Mutations in a nanobody against a Kroppenstedtia Asp23 family protein

The target was a cell envelope-related Asp23 family protein from Kroppenstedtia.

Target sequence: MGAPEREVQGALEAAVAAAAANTEGIQKVTGCEVEVKSPESLVREGERAVTVRLKMVVEYGANIPEVGKRVAGGVRQTIFRISGWGLSEIVLEVEDVYLPDHTAEEGPEKG

Starting nanobody, numbered sequentially along the chain: QVQLQESGGGLVQAGGSLRLSCAASGSISSSLIMGWYRQAPGKEREFVAGISRSGSTYYADSVKGRFTISRDNAKNTVYLQMNSLKPEDTAVYYCAVFWRFKLGDDDVTAVLISYWGQGTQVTVSS

Predicted starting complex, target first:
């Protein structure tokens, strides 16, 4: 019973990383770990079986709490679409903020 | 946007004390928790202590009663007073800024760790 969950876990890691990387305010994703609860047993549709840890670089000037909420929401939706399972826990780690190398001034007018 | 500068690490005998400081600069949200994580060689970073802007404090069980976190809002600085140090407290100590939030109406637990300091070494000799 582990093989279908293992295949889904691999697909989830790729899709979660892509979803996070495509989120407004994210420069890139540098790490993605997805863990499925009880991979040797059946997990029913809707069950909160998935935990995620992401490492990411955010764009300069981004509202980091809002970017984090956006990433978490997109990741939750991606997991449900691919597996039918729910997200149980997500840890988002901002490793760095991207700074353009040619500007010392504040970015464009804020919001 | 936030820069964290730790100080106060060093070498100390078991049973001794150290006081760590972390000064934050830049924009800091009022919903932030400031705190300390540590990483011993070959281990994952682990939570040590945190303090909310309102002054609520949180401790890992392994340090409860020995470590005290405090905050000076005027200086935007948090302090970790470490007493009764043990060799197992040896680690790089990182100042961190993080949020905890709920995702929608669900019970999804979410933590956003947004900034880290560069770390300060604490070494406790036996």
């Amino acid at each position: 019973m582990g093989a279908p969950e293992r295949e889904v876990q691999g697909a989830l890691e790729a899709a979660v990383a892509a979803a996070a990387a495509n989120t407004e305010g994210i420069q890139k994703v540098t790490g993605c770990e997805v863990e499925v609860k009880s991979p040797e047993s059946l997990v029913r549709e809707g069950e909160r079986a998935v935990t995620v840890r992401l490492k990411m670089v955010v764009e300069y000037g981004a509202n980091i709490p809002e970017v984090g909420k956006r990433v978490a929401g997109g990741v939750r939706q991606t997991i449900f679409r691919i597996s039918g399972w729910g997200l149980s826990e997500i840890v988002l780690e901002v490793e760095d903020v991207y700074l353009p190398d040619h500007t010392a001034e504040e970015g464009p007018e804020k919001g | 946007q936030v820069q964290l500068q730790e100080s106060g690490g060093g070498l100390v005998q078991a049973g001794g004390s150290l006081r760590l400081s972390c000064a934050a600069s830049g924009s800091i949200s009022s919903s932030l928790i400031m705190g300390w994580y540590r990483q011993a060689p070959g281990k994952e970073r682990e939570f040590v202590a945190g303090i909310s802007r309102s002054g609520s404090t949180y401790y890992a069980d392994s340090v409860k009663g020995r470590f005290t976190i405090s905050r000076d809002n005027a200086k935007n600085t948090v302090y970790l007073q470490m007493n009764s140090l043990k060799p197992e407290d040896t680690a790089v100590y990182y100042c961190a800024v993080f949020w905890r939030f709920k995702l929608g109406d669900d019970d999804v637990t979410a933590v956003l760790i947004s900034y880290w300091g560069q770390g300060t070494q604490v070494t406790v000799s036996s």

All structures and binding effects described here were computed, and none was observed experimentally.

1. With F101M and L112Y, both in the nanobody's CDR3, interaction with the target was predicted to be disfavoured relative to the starting design. Neither sequence could be placed reliably on the target, so no contacts explained the difference. The starting design was kept.

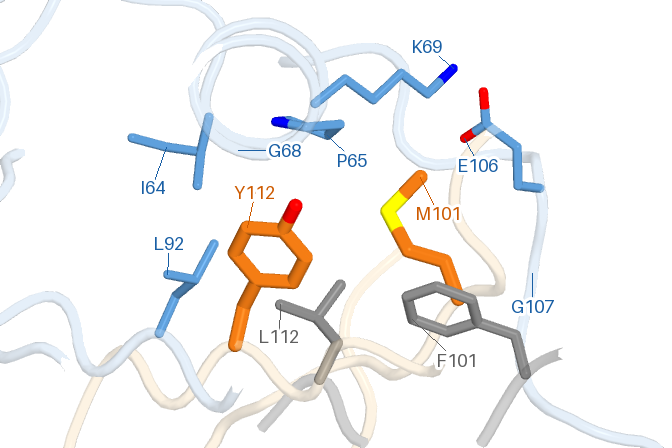
F101M and L112Y with target Pro65, Lys69 and Leu92, showing old side chains in gray, new ones in orange and target residues in blue. Dashes in these pictures mark polar contacts in a single prediction; the text follows the consensus of the predictions, so the two can differ.

2. The predicted outcome of S56I in CDR2 with D107E, A110L and L112I in CDR3 was an improvement. A defined binding pose emerged. Leu110 lay against target Lys69, Ala72, Ile90 and Leu92, and Ile112 against Pro65, Gly68 and Leu92, so both bridged a helix and a strand. Glu107 made a backbone hydrogen bond with target Arg48, while Ile56 had no consistent contact. Nonpolar burial plausibly helped, although no single mutation could be credited. All four were carried forward.

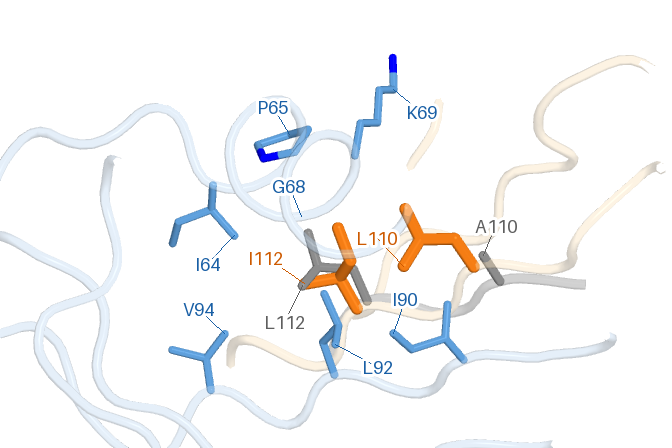
A110L and L112I with target Pro65, Gly68, Lys69, Ile90 and Leu92.

3. Introduced into the best design so far, I112S was predicted to loosen binding greatly. Ile112 had covered target Pro65, Gly68 and Leu92, and with serine the pose became uncertain. A small polar side chain probably left this nonpolar patch unfilled. Ile112 was retained.

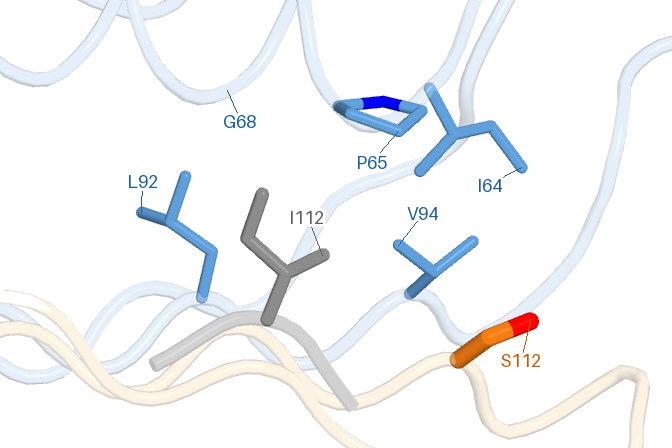
I112S superposed on the earlier pose, with target Pro65, Gly68 and Leu92.

4. The CDR3 mutation V108H was computed to destabilize binding. Val108 had rested on Leu87 in a target loop, whereas the histidine variant had no dependable pose. A polar ring presumably suited that leucine less well than an aliphatic group did. The mutation was dropped.

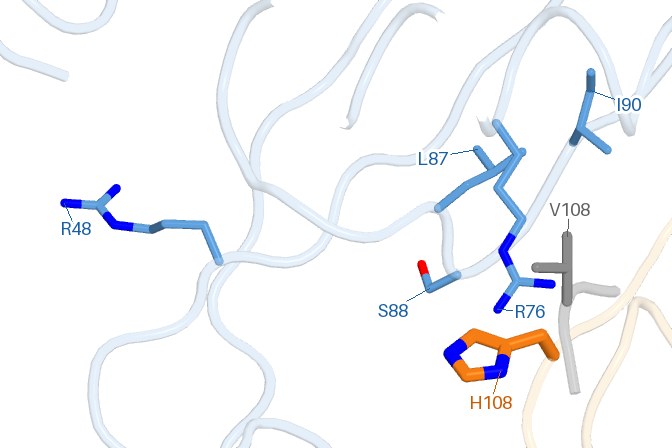
V108H with target Arg76 and Leu87.

5. Under L110Y, interaction was predicted to be strongly disfavoured. Leu110 had fitted among target Lys69, Ala72, Ile90 and Leu92, and tyrosine left the complex without a reliable arrangement. Its rigid ring and hydroxyl may have been hard to accommodate between helix and strand. Leucine stayed.

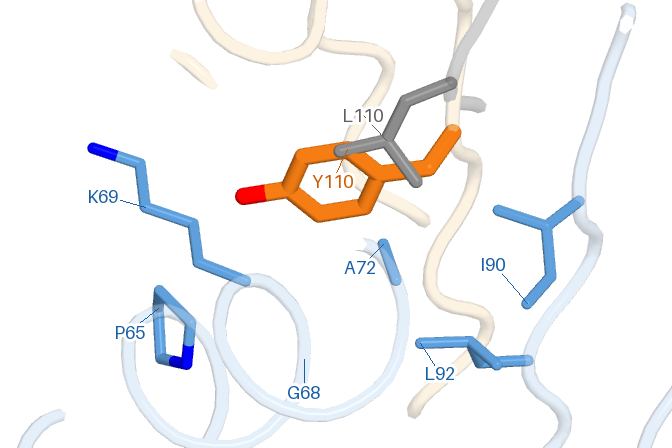
L110Y with target Lys69, Ala72, Ile90 and Leu92.

6. The modelled result of I113R in CDR3 was a loss of binding strength. Ile113 had paired its backbone with target Leu92 and Val94, as in a β-sheet. In a shifted pose, Arg113 kept the Val94 bond, formed a salt bridge with Glu93 and touched Glu95, but lost the Leu92 bond and approached the like-charged Lys55. Nanobody Leu103 also gained contact with target Ala72, and Asp106 with Arg48 and Leu87. These gains apparently failed to offset poorer strand pairing and charge repulsion, and Ile113 was kept.

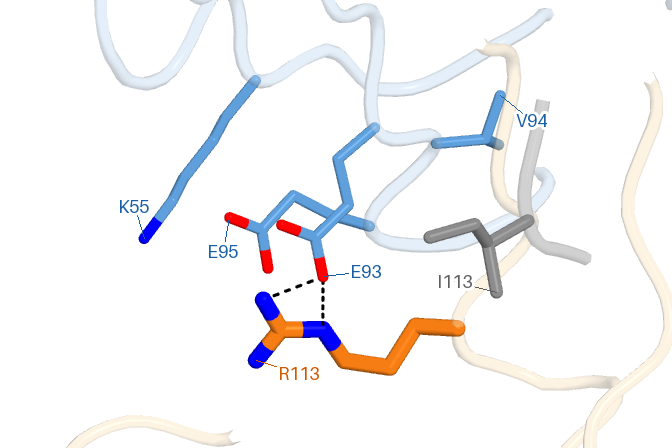
I113R with target Lys55, Glu93, Val94 and Glu95, the old binder superposed on the new pose.

7. Together, W99V and F101M in CDR3 were predicted to leave binding about the same. Trp99 had lain on target Ile64 and Pro65, and Phe101 on Pro65 and Lys69. Val99 made no persistent contact and Met101 only grazed Pro65, suggesting that these aromatic contacts were not essential. The best design so far was unchanged.

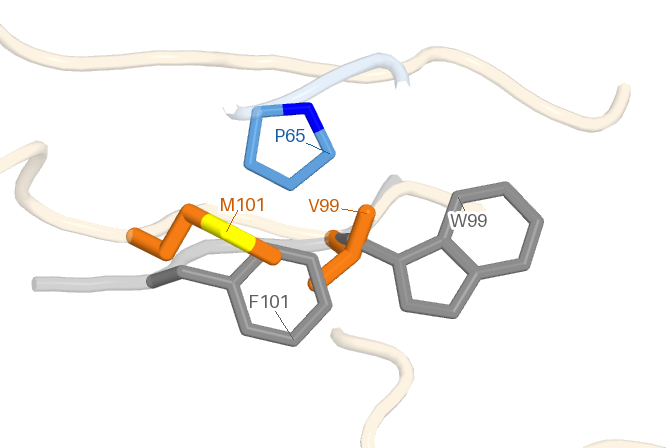
W99V and F101M with target Pro65, the old binder superposed on the new pose.

8. The combination of F101Y, E107I, V111M and I113H was computed to be destabilizing, and no trustworthy pose remained. Nanobody Val111 had paired its backbone with target Ile90 and Leu92 while touching Val91, and Ile113 had continued the pairing. Replacing these β-branched residues, which favour strands, may have mattered, but could not be separated from changing Phe101 at the helix or Glu107 near target Arg48. None was adopted.

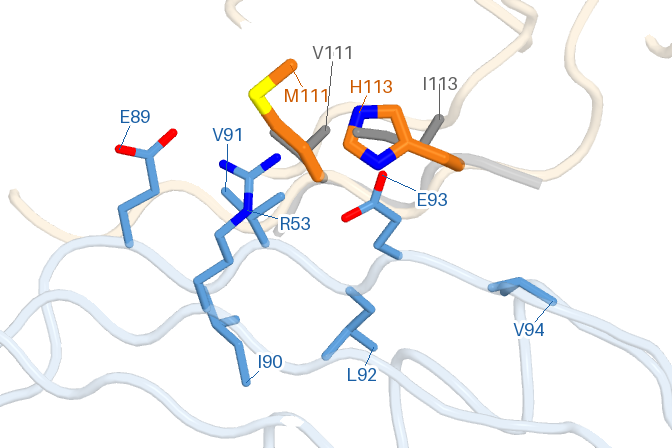
V111M and I113H superposed on the earlier pose, with target Ile90 through Val94.

9. With D105P and V108I in CDR3, interaction was predicted to be favoured. Ile108 kept valine's contact with target Leu87 and also reached Arg76 on the helix. Neither aspartate nor proline at nanobody position 105 touched the target consistently. Extra packing or a stiffer loop could each have contributed, and both mutations were carried forward.

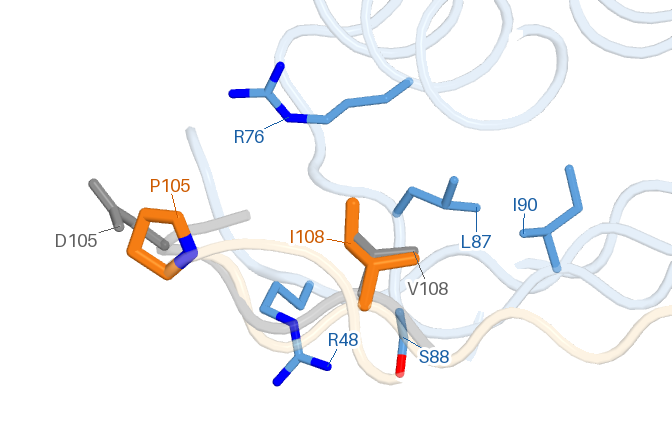
D105P and V108I with target Arg48, Arg76 and Leu87.

10. The expected effect of L110W on target engagement was a large loss. Leu110 had contacted target Gly68, Lys69, Ala72, Ile90 and Leu92, but the tryptophan variant could not be positioned with confidence. As with tyrosine, the ring was probably too bulky for this space, and leucine was retained.

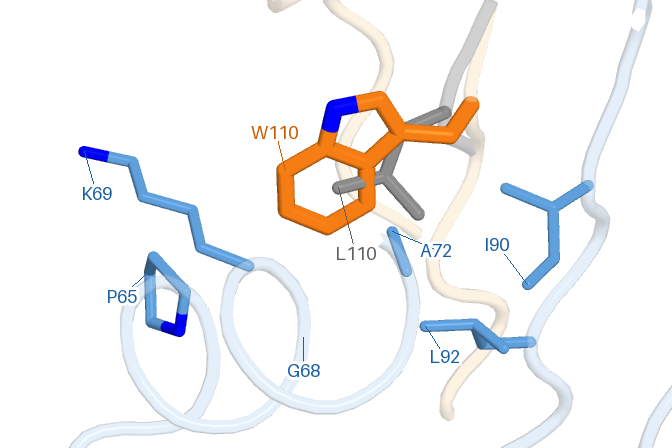
L110W with target Gly68, Lys69, Ala72, Ile90 and Leu92.

11. Added to the best design so far, L103Q and I112A were predicted to weaken binding sharply. Leu103 had leaned on target Lys69, and Ile112 on Pro65, Gly68 and Leu92; the variant had no settled pose. Shortening residue 112 echoed the serine result, although glutamine might also have contributed. Both were discarded.

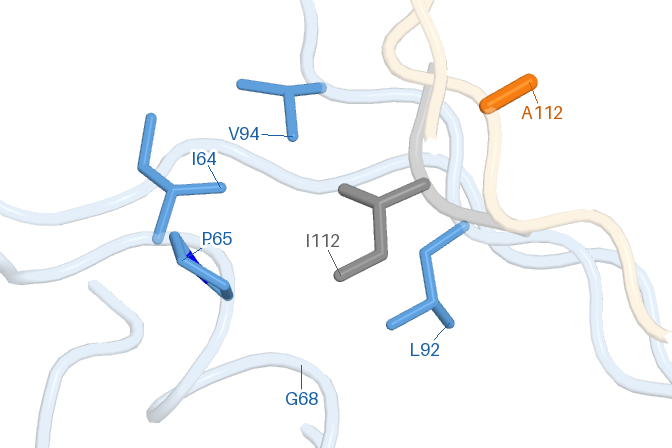
I112A superposed on the earlier pose, with target Pro65, Gly68 and Leu92.

12. The reversion E107D was computed to be roughly neutral. Both residues made the backbone hydrogen bond with target Arg48, so side-chain length seemed unimportant here. This also suggested that D107E had added little in variant 2. Glu107 remained.

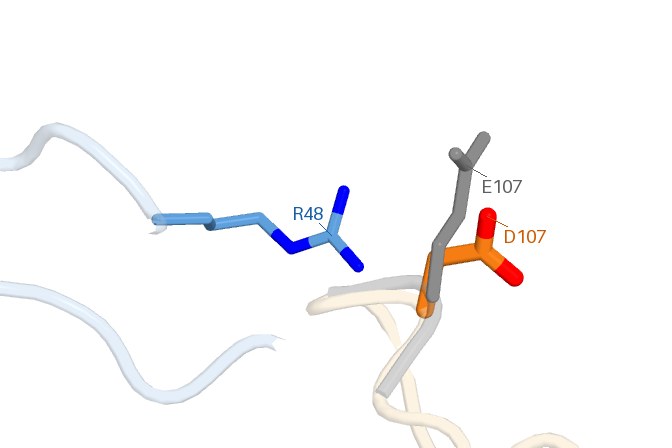
E107D with target Arg48.

13. Under W99Y, L103K, I108T and I112Y, interaction was predicted to be heavily disfavoured, and the pose was no longer well defined. The original residues had packed along the target helix from Ile64 to Arg76, and against Leu87 and Leu92. Lys103 could have repelled target Lys69, Thr108 offered less nonpolar surface, and Tyr112 may have been too large. Their effects could not be separated, and none was kept.

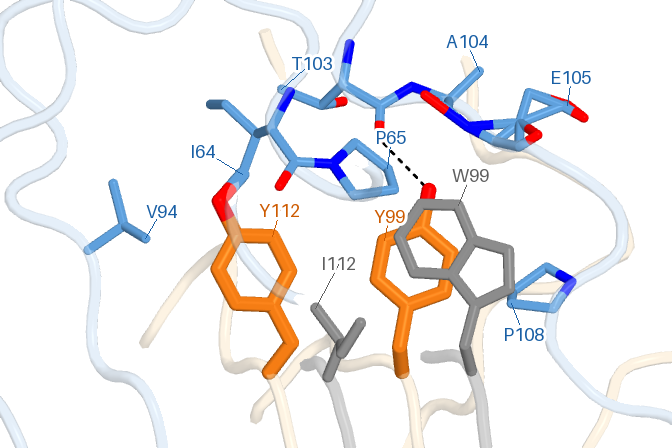
W99Y and I112Y with target Ile64, Pro65 and Val94.

14. The predicted outcome of S114R, near the end of CDR3, was little change. Ser114 had only brushed target Val94, and Arg114 found no lasting partner in a different pose. There was apparently little contact to lose, and serine stayed.

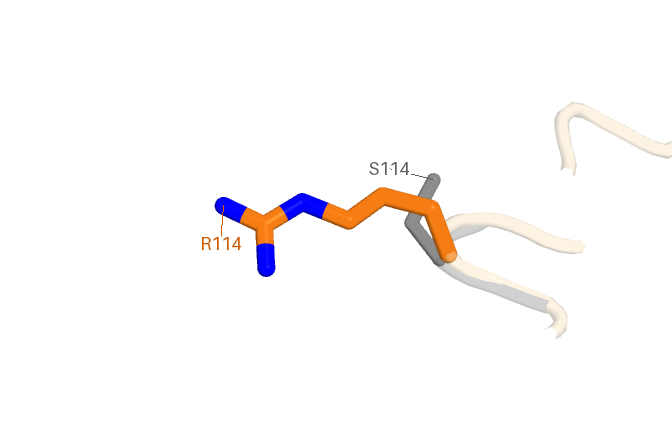
S114R, with the old binder superposed on the new pose and no target residue near enough to draw.

15. Placed in the best design so far, S114L was predicted to tighten binding greatly. Where serine had scarcely reached target Val94, leucine packed against both Val94 and Ile64, linking strand and helix. Nanobody framework Arg45 also gained a backbone hydrogen bond with target Arg53. Since arginine at position 114 had brought no benefit, the gain likely reflected nonpolar packing rather than size alone. Leu114 was carried forward.

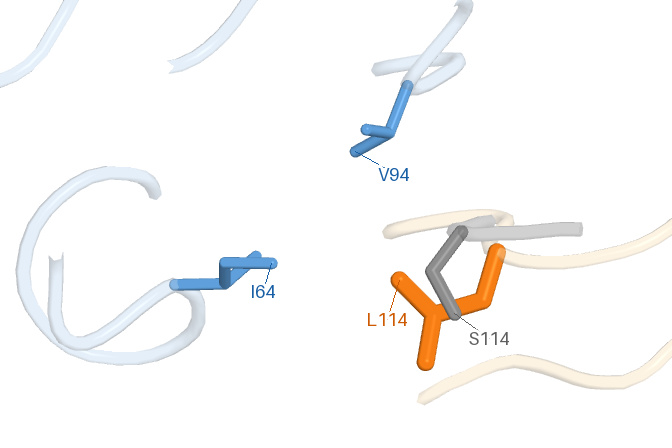
S114L with target Ile64 and Val94.

16. L110F was computed to destabilize binding. Phe110 kept leucine's contacts with target Gly68, Lys69, Ile90 and Leu92 and added Ala72, so the contacts alone did not explain the loss. Phenylalanine fared less badly than tyrosine or tryptophan had, consistent with a site of limited room that suited leucine's shape. It was not adopted.

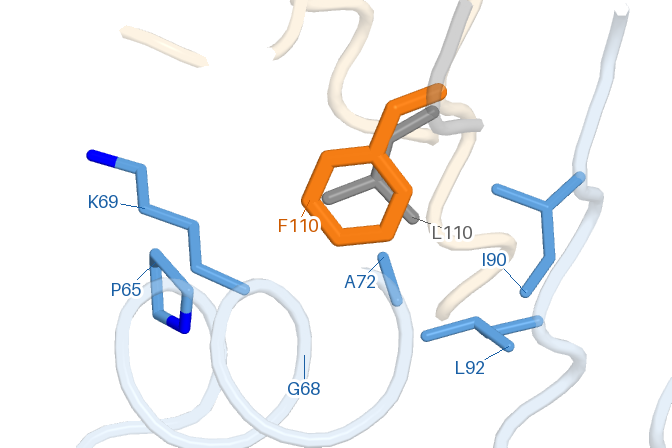
L110F with target Gly68, Lys69, Ala72, Ile90 and Leu92.

17. With D106E and I113M, interaction was predicted to be strongly disfavoured. Asp106 had formed a salt bridge with target Arg76 and a backbone hydrogen bond with Arg48, and Glu106 held neither. Met113 retained target Glu93 and Val94 but lost the Val91 packing and Leu92 backbone bond. As the pose shifted, nanobody Tyr37 gained target Glu93 and Arg45 exchanged Arg53 for Lys55, while Glu44 lost Arg53 and Trp99 lost Ile64. Either mutation could have been responsible, and both were rejected.

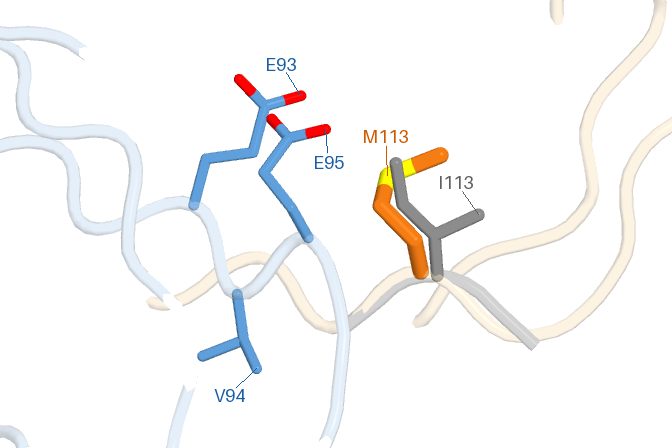
I113M with target Glu93, Val94 and Glu95, the old binder superposed on the new pose.

The best design overall was variant 15, carrying S56I, D105P, D107E, V108I, A110L, L112I and S114L. It had a confidently modelled interface and was predicted to bind far better than the starting design.

Final sequence: QVQLQESGGGLVQAGGSLRLSCAASGSISSSLIMGWYRQAPGKEREFVAGISRSGITYYADSVKGRFTISRDNAKNTVYLQMNSLKPEDTAVYYCAVFWRFKLGPDEITLVIILYWGQGTQVTVSS

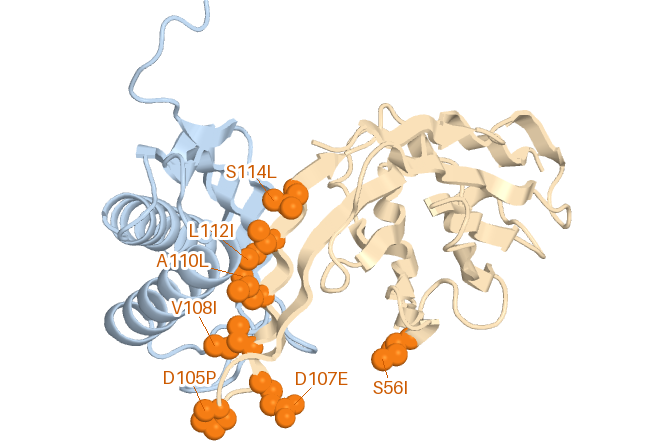
The final complex, with the target in pale blue, the nanobody in pale orange and side chains differing from the start as orange spheres.

The predictions favoured a CDR3 that paired as a strand with target Ser88 through Val94, using the β-branched residues Thr109, Val111 and Ile113. Between these, medium-sized aliphatic side chains faced the target's helix and strand: Ile108 at Arg76 and Leu87, Leu110 at Gly68, Lys69, Ile90 and Leu92, Ile112 at Leu92, and Leu114 at Ile64 and Val94. The evidence was clearest for positions 110, 112 and 114. Polar support came from nanobody Asp106 at target Arg48 and Arg76, Glu44 and Arg45 at Arg53, and Trp116 at Glu93. Nanobody position 107 tolerated either acid, and the aromatics at 99 and 101 appeared replaceable. The predictions argued against aromatic rings at 110, small residues at 112, histidine at 108, and changes at 113, such as arginine, that accompanied loss of backbone pairing with target Leu92.